# Minibinder design against an ArsC family transcriptional regulator

The binder covered a patch where helices and strands of the target, an ArsC family transcriptional regulator from Gammaproteobacteria, brought hydrophobic side chains together. Polar loop residues and both ends of the target chain formed the rim.

Target sequence: MKMYGIPNCDTVRKARKFLESHDIDYEFHDFKKQGLDIDTIQTWLNKQPLDTLVNKRSTSWKQLSDEQKAALTSGSDLSVLTEMPTLIKRPVLEINASLLIGFSQAEYEELLN

Starting minibinder, 63 residues: SRRRRFERLYEKYKRRVKSGEIKRMSRRELEEILRNLEEMFNAGFKVLRVAYLIDKVKKELAQ

A model of the two together, with the target as the first chain:
């Protein structure tokens, strides 16, 4: 089980505290310190649509040109996600063959039962 | 019930993984455990905890 994100982000802190308080082991990948490769992003897009992964309310999204937004939406150029990982919703939790995007206390509690 | 069966299997498989017993099991036995764990995962039963067990059994099968 692997969690990706930025450690001082509120949703990431809540998700980590949830897993740790329930003695659930996980590996953490810091986008900012360790980077994020295109192969990992492609693997996620094979499992989840772009609209689920990308934070369109972010400052990073608002800074993109219309051409960059179109390239990202079409899948013709995903390189901006590696250059600006803050575009990606956080955390990303890899669970078996699935992804869980973001943090909800109720959703995480449901997954424990 | 299905939930009672899943609870019983979960406790059994959790113990086998923790004790290292899965390292001594046959491929056929490990494949049966994995099938049951995948069923539990797909039914939404203890998804976070069952996913950990799936990872351990898959690693053992990959040797």
């Amino acid at each position: 089980m692997k969690m990706y994100g930025i450690p001082n982000c509120d949703t990431v802190r809540k998700a980590r505290k949830f897993l740790e308080s329930h003695d659930i082991d996980y590996e953490f990948h810091d986008f900012k310190k360790q980077g994020l490769d295109i192969d990992t992003i492609q693997t996620w897009l094979n499992k989840q649509p772009l609209d689920t992964l990308v934070n369109k309310r972010s400052t990073s999204w608002k800074q993109l040109s219309d051409e960059q937004k179109a390239a990202l939406t079409s899948g013709s150029d995903l390189s901006v996600l590696t250059e600006m990982p803050t575009l990606i919703k956080r955390p990303v939790l890899e669970i078996n063959a699935s992804l869980l995007i973001g943090f909800s206390q109720a959703e995480y509690e449901e997954l424990l039962n | 019930s299905r939930r009672r069966r899943f609870e019983r299997l979960y406790e059994k498989y959790k113990r086998r993984v923790k004790s290292g017993e899965i390292k001594r099991m046959s491929r056929r036995e490990l494949e049966e455990i994995l099938r049951n764990l995948e069923e539990m995962f797909n039914a939404g039963f203890k998804v976070l905890r069952v996913a950990y067990l799936i990872d351990k059994v898959k690693k053992e099968l990959a040797q």

The binder's third helix set L48 against target M1, I24, I95, L111 and L112. Binder K46, V47 and L48 made backbone hydrogen bonds to the target's C-terminal end, while binder E38 and K58 hydrogen-bonded to target N96.

All structures and binding changes described here were predicted by computation, not observed in experiments. Each candidate was made from, and compared with, the parent sequence, meaning the best design up to that point.

## The target's C-terminus and H22 edge

K46R+L48H was predicted to be strongly deleterious. Binder K46 had rested against target L112 and N113, and L48 had occupied the hydrophobic patch, but this candidate could not be placed reliably. Burying a polar histidine may have been costly, though the two swaps were not separated.

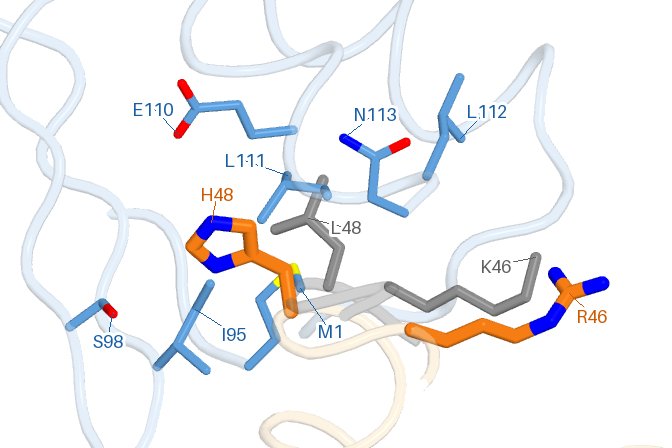
L48H and K46R near target M1, I95 and L111 to N113, with old side chains gray, new ones orange and target residues blue. Throughout, dashed lines are the polar contacts of just the one model drawn; the text counts only contacts that most of the models share.

K46L+R49Q was much less likely to bind, by the model. Binder R49 had donated a hydrogen bond to the backbone of target H22, which a shorter glutamine might not reach. The swaps also removed two positive charges, but the geometry was too uncertain to show what mattered.

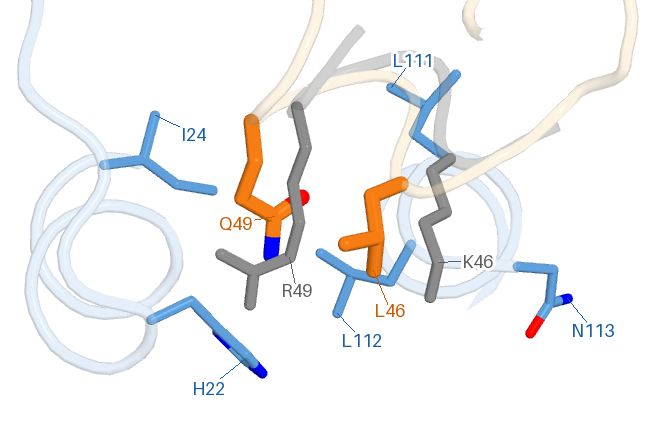
K46L and R49Q beside target H22, I24, L112 and N113.

With R3A+R49K, predicted affinity decreased sharply and no dependable arrangement emerged. Binder R3, in the first helix, had only grazed target N113. Lysine kept the charge at position 49 but lacked arginine's broad hydrogen-bonding group, a possible handicap opposite target H22.

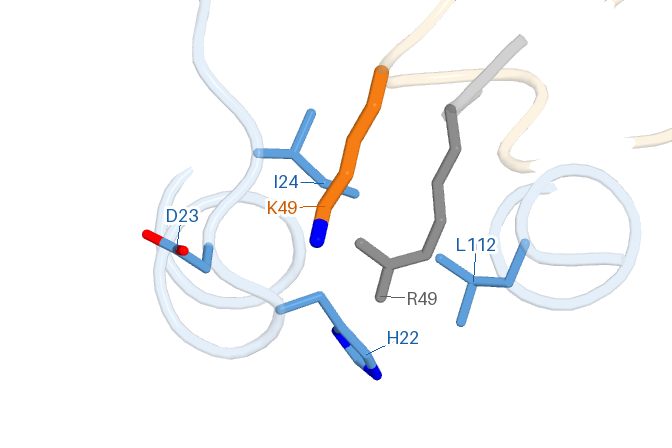
R49K beside target H22, D23, I24 and L112.

F45H+A51V greatly underperformed in silico and left the binding mode unresolved. Binder loop residue F45 had only skimmed target N113, while A51, in the third helix, had lain close to target M1, I95 and N96. A branched valine may have crowded that gap.

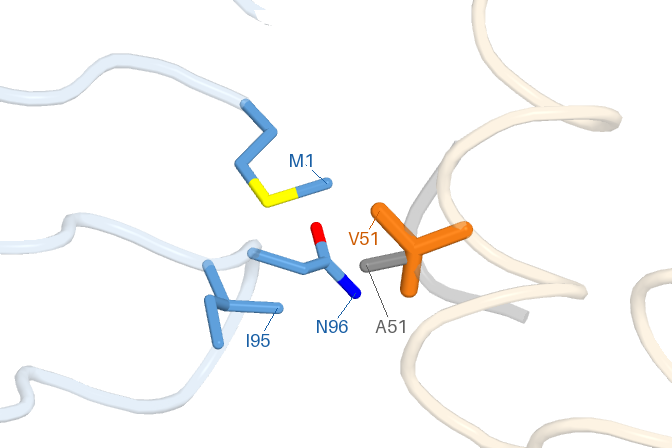
A51V facing target M1, I95 and N96.

## The N96 rim

K46L+K58R was expected to be a far weaker binder. The swaps altered both the loop beside target N113 and a third-helix lysine that had hydrogen-bonded to target N96. Without a trustworthy complex, neither site could be singled out.

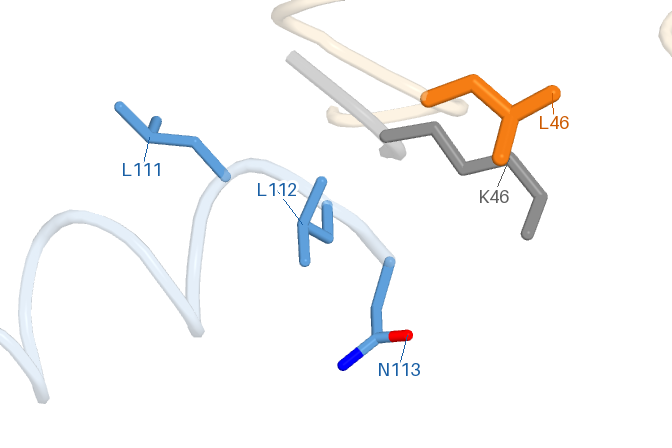
K46L beside target L111, L112 and N113.

E38L+F45M was predicted to be neutral and was not kept. Leucine could not continue the second helix's hydrogen bond to target N96, and binder M45 stayed peripheral. New salt bridges from binder K14 and K18 to target D23 and D25 may have offset this loss and some reduced packing elsewhere.

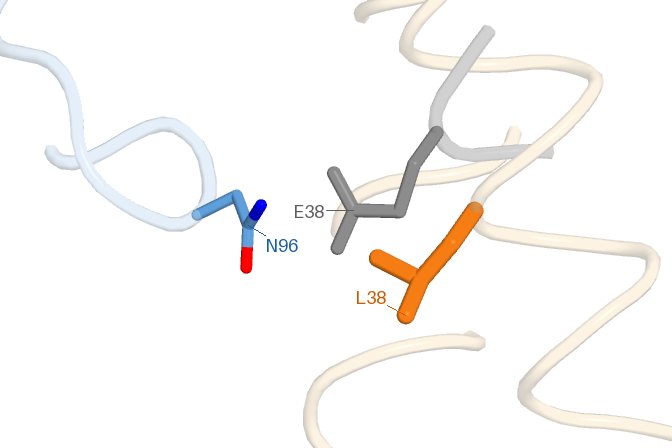
E38L next to target N96.

## The hydrophobic patch and its flanks

L48F+R49H was predicted to be strongly beneficial and became the parent sequence. Binder F48 retained leucine's packing partners and extended to target L19 and Y108, although its backbone hydrogen bond to target L111 disappeared. Binder H49 leaned on target I24 instead of bonding to H22. The larger aromatic ring plausibly filled the patch better, but histidine may also have contributed.

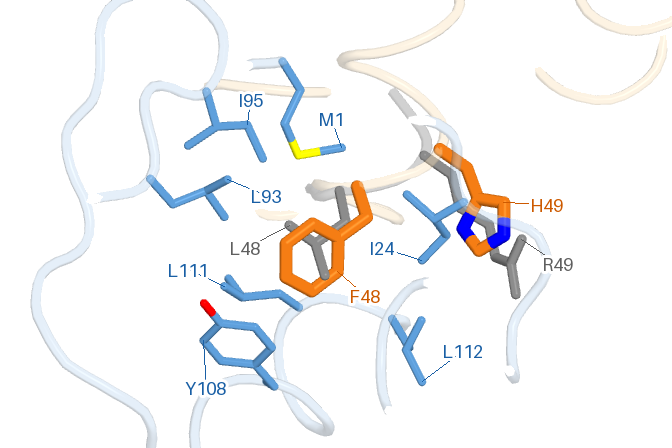
L48F and R49H among target M1, I24, I95, Y108, L111 and L112.

F41A+K46M decreased predicted affinity by a wide margin. In the binder's second helix, F41 had covered target I95 and N96, whereas alanine scarcely reached N96. Binder E38, I54 and K58 also lost their contacts with that asparagine. Since M46 preserved the backbone bond to target N113, the missing ring seemed the likelier cause.

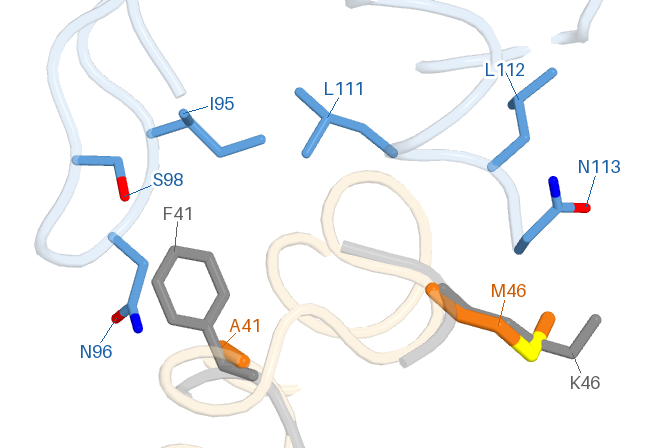
K46M and F41A with target I95, N96, S98 and N113.

R3Q+F48L was far less likely to bind, by the model, and had no well-defined position on the target. Binder R3 had been marginal to the interface, so the loss of the F48 ring from the hydrophobic patch was the more plausible explanation.

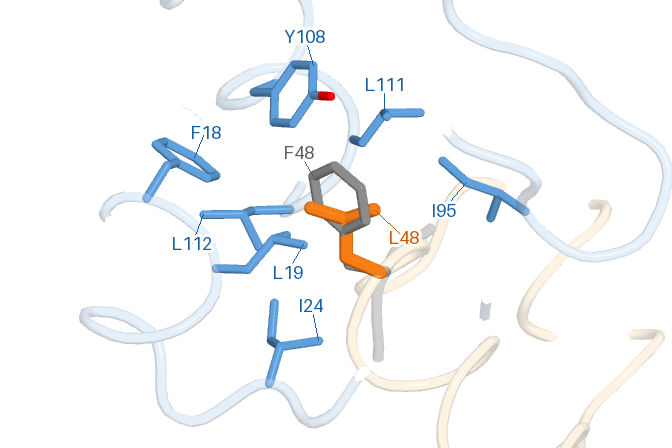
F48L among target F18, L19, I24, I95 and Y108.

E38Q+F48L underperformed heavily in silico. Binder Q38 still hydrogen-bonded to target N96, and L48 regained the backbone bond to target L111. However, leucine fell short of target Y108, and binder A51 came away from target I95. This suggested that close nonpolar packing was worth more than the recovered bond.

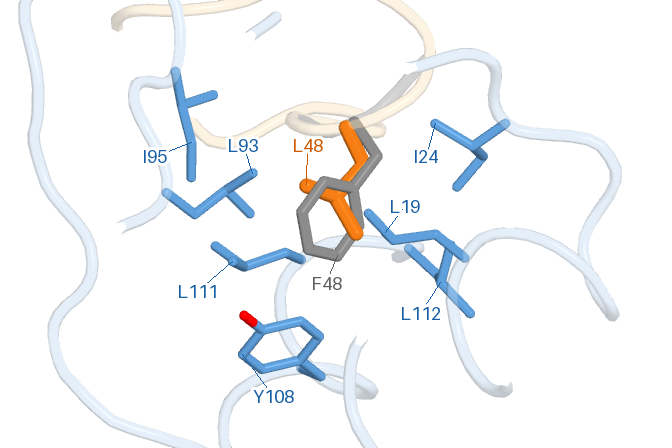
F48L with target L19, I24, L93, I95, Y108 and L111.

F48L+K58M was expected to be a much weaker binder. It shrank the central hydrophobic side chain and replaced a hydrogen-bond donor to target N96 with nonpolar methionine. Its placement was too doubtful to reveal new contacts.

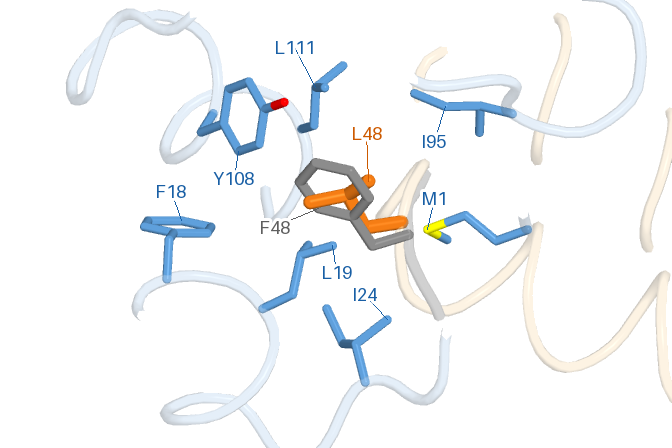
F48L surrounded by target M1, F18, L19, I24, I95 and Y108.

F48P+A51L was predicted to be highly deleterious, and no credible complex resulted. Proline offered little of the ring's reach into the patch, while leucine may have been too bulky where binder A51 had fitted against target I95.

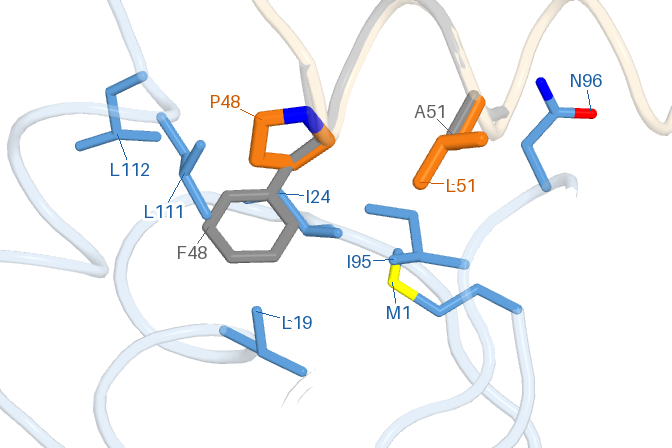
F48P and A51L, overlaid on the parent sequence's pose, near target M1, L19, I24, I95 and N96.

For E38K+F48L, predicted affinity decreased steeply, and the binder's orientation was uncertain. Besides removing the ring, the pair reversed the charge of a side chain that had hydrogen-bonded to target N96. The recurring losses with F48L pointed to a preference for phenylalanine, although a second swap had accompanied it each time.

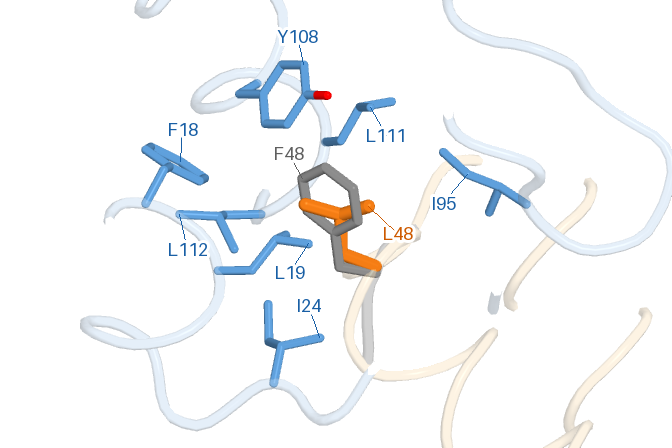
F48L against target F18, L19, I24, I95, L111 and L112.

## The D25 edge, the I95 strand and the binder loop

F45A+Y52P performed about the same as the parent sequence in silico and was not adopted. Binder F45 and Y52 had only brushed target N113 and D25, respectively, and their replacements were similarly detached. Binder V47 gained contact with target I95, and binder K56 formed a salt bridge with target D25. Neither ring appeared essential.

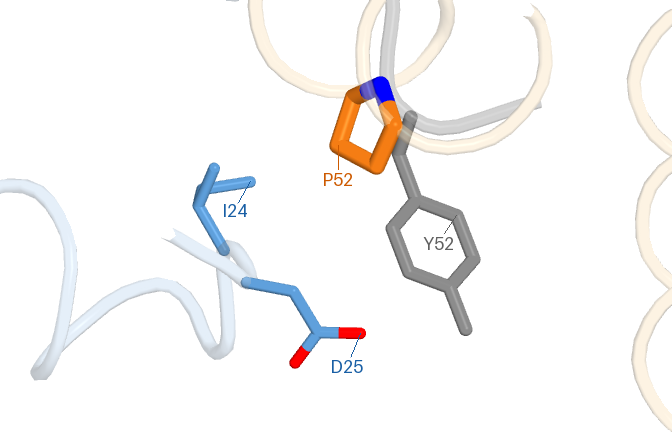
Y52P beside target I24 and D25.

F41Y+A51S was much less likely to bind, by the model. Binder Y41 hydrogen-bonded to target S98 and the I95 backbone, but no longer lay against I95 as phenylalanine had. Binder S51 maintained its I95 contact, while E38 and K58 lost their bonds to target N96. The added hydroxyls may have disturbed a region better served by nonpolar groups.

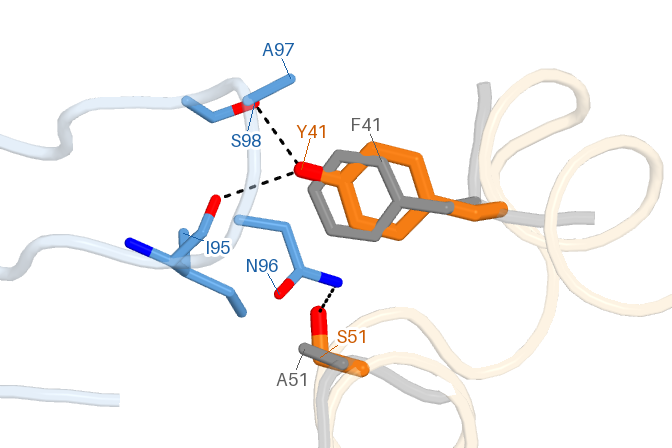
F41Y and A51S along target I95, N96, A97 and S98.

G44W+F48L was predicted to be severely deleterious and gave no reliable binding geometry. Binder G44 had sat in the loop at the fringe of target N113. Tryptophan could have strained that loop, but losing the F48 ring was again a plausible cause.

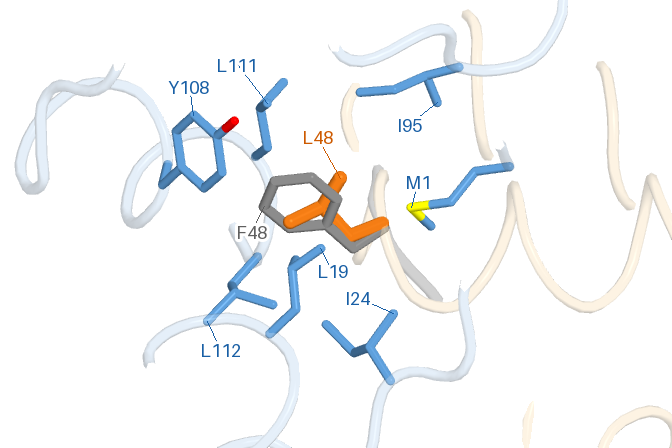
F48L near target M1, L19, I24, I95, Y108 and L112.

G44N+F45I left predicted affinity essentially unchanged, so the parent sequence stayed. Binder N44 made only glancing contact with target E110, L111 and N113, and I45 remained at the edge of N113. These loop positions apparently tolerated some variety because they buried little against the target.

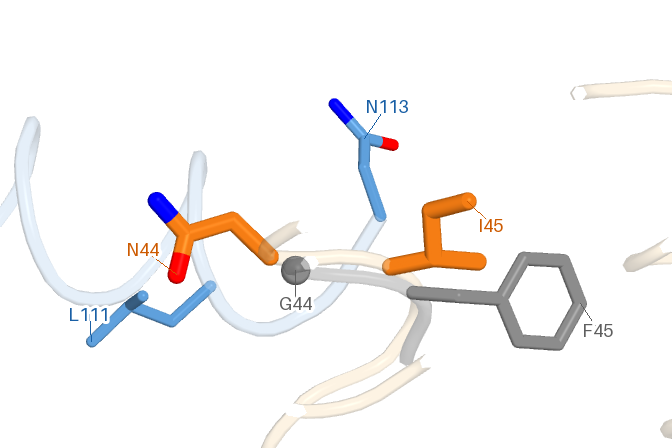
G44N and F45I beside target L111 and N113.

## The target's N-terminus and D25 loop

Y52N+K58E greatly outperformed the parent sequence in silico and replaced it. Where tyrosine had hardly engaged target D25, binder N52 nestled against it and hydrogen-bonded to its backbone. Binder H49 gained a bond to the target H22 backbone, and binder K56 a salt bridge with D25, while E58 gave up lysine's bond to target N96. The compact amide may have seated the third helix better, though its effect was not separated from the charge reversal.

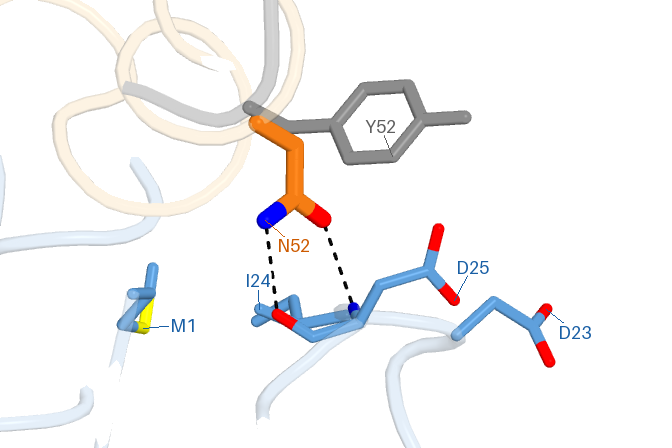
Y52N with target M1, D23, I24 and D25.

N52I+D55F was expected to be a far weaker binder. Binder I52 touched target I24 but lacked the hydrogen bond to D25. Further along the helix, binder D55 had bonded to the target M1 backbone, whereas F55 found no lasting partner. The binder's E38 and H49 hydrogen bonds and K56 salt bridge also vanished, although F48 reached target L93. Hydrophobic side chains seemed poorly suited to the backbone groups along this rim.

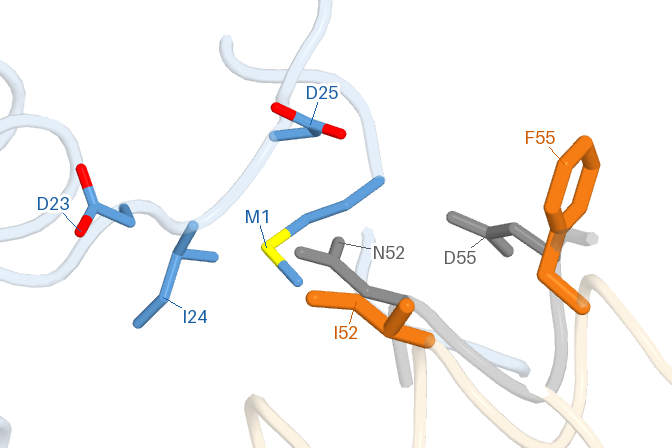
N52I and D55F opposite target M1, D23, I24 and D25.

## The interface as a whole

The best design carried L48F+R49H+Y52N+K58E. It was predicted to be a much stronger binder than the starting design, and its interface was modelled with confidence.

Final sequence: SRRRRFERLYEKYKRRVKSGEIKRMSRRELEEILRNLEEMFNAGFKVFHVANLIDKVEKELAQ

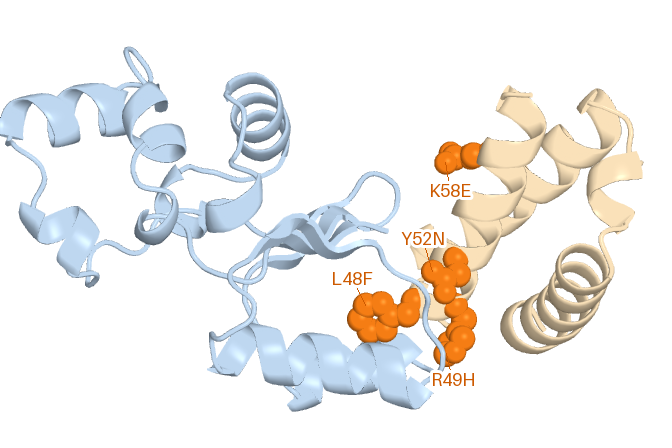
The final complex, with the target pale blue, the binder pale orange and side chains that differ from the start as orange spheres.

The predictions favored an aromatic anchor in the hydrophobic patch. Binder F48 filled that role, finally contacting target M1, F18, L19, I24, I95, L100, Y108 and L111. Beside it, the preferred designs kept a nonpolar ring at binder position 41 and a small alanine at 51, both against target I95. Binder K46 and V47 held target N113 and L111 through backbone hydrogen bonds.

At the rim, the predictions favored polar side chains that could pair with the target's backbone: binder H49 with target H22, N52 with D25, and D55 with M1. Binder K56 added a salt bridge to target D25, and binder E38 a hydrogen bond to target N96. The corresponding bond from K58 appeared dispensable, and binder position 45 accepted several nonpolar replacements.

The model disfavored candidates that shrank binder F48, trimmed or hydroxylated F41, enlarged A51, replaced K46, or made positions 52 and 55 hydrophobic. Because the swaps always came in pairs, each of these single-position preferences remained an inference.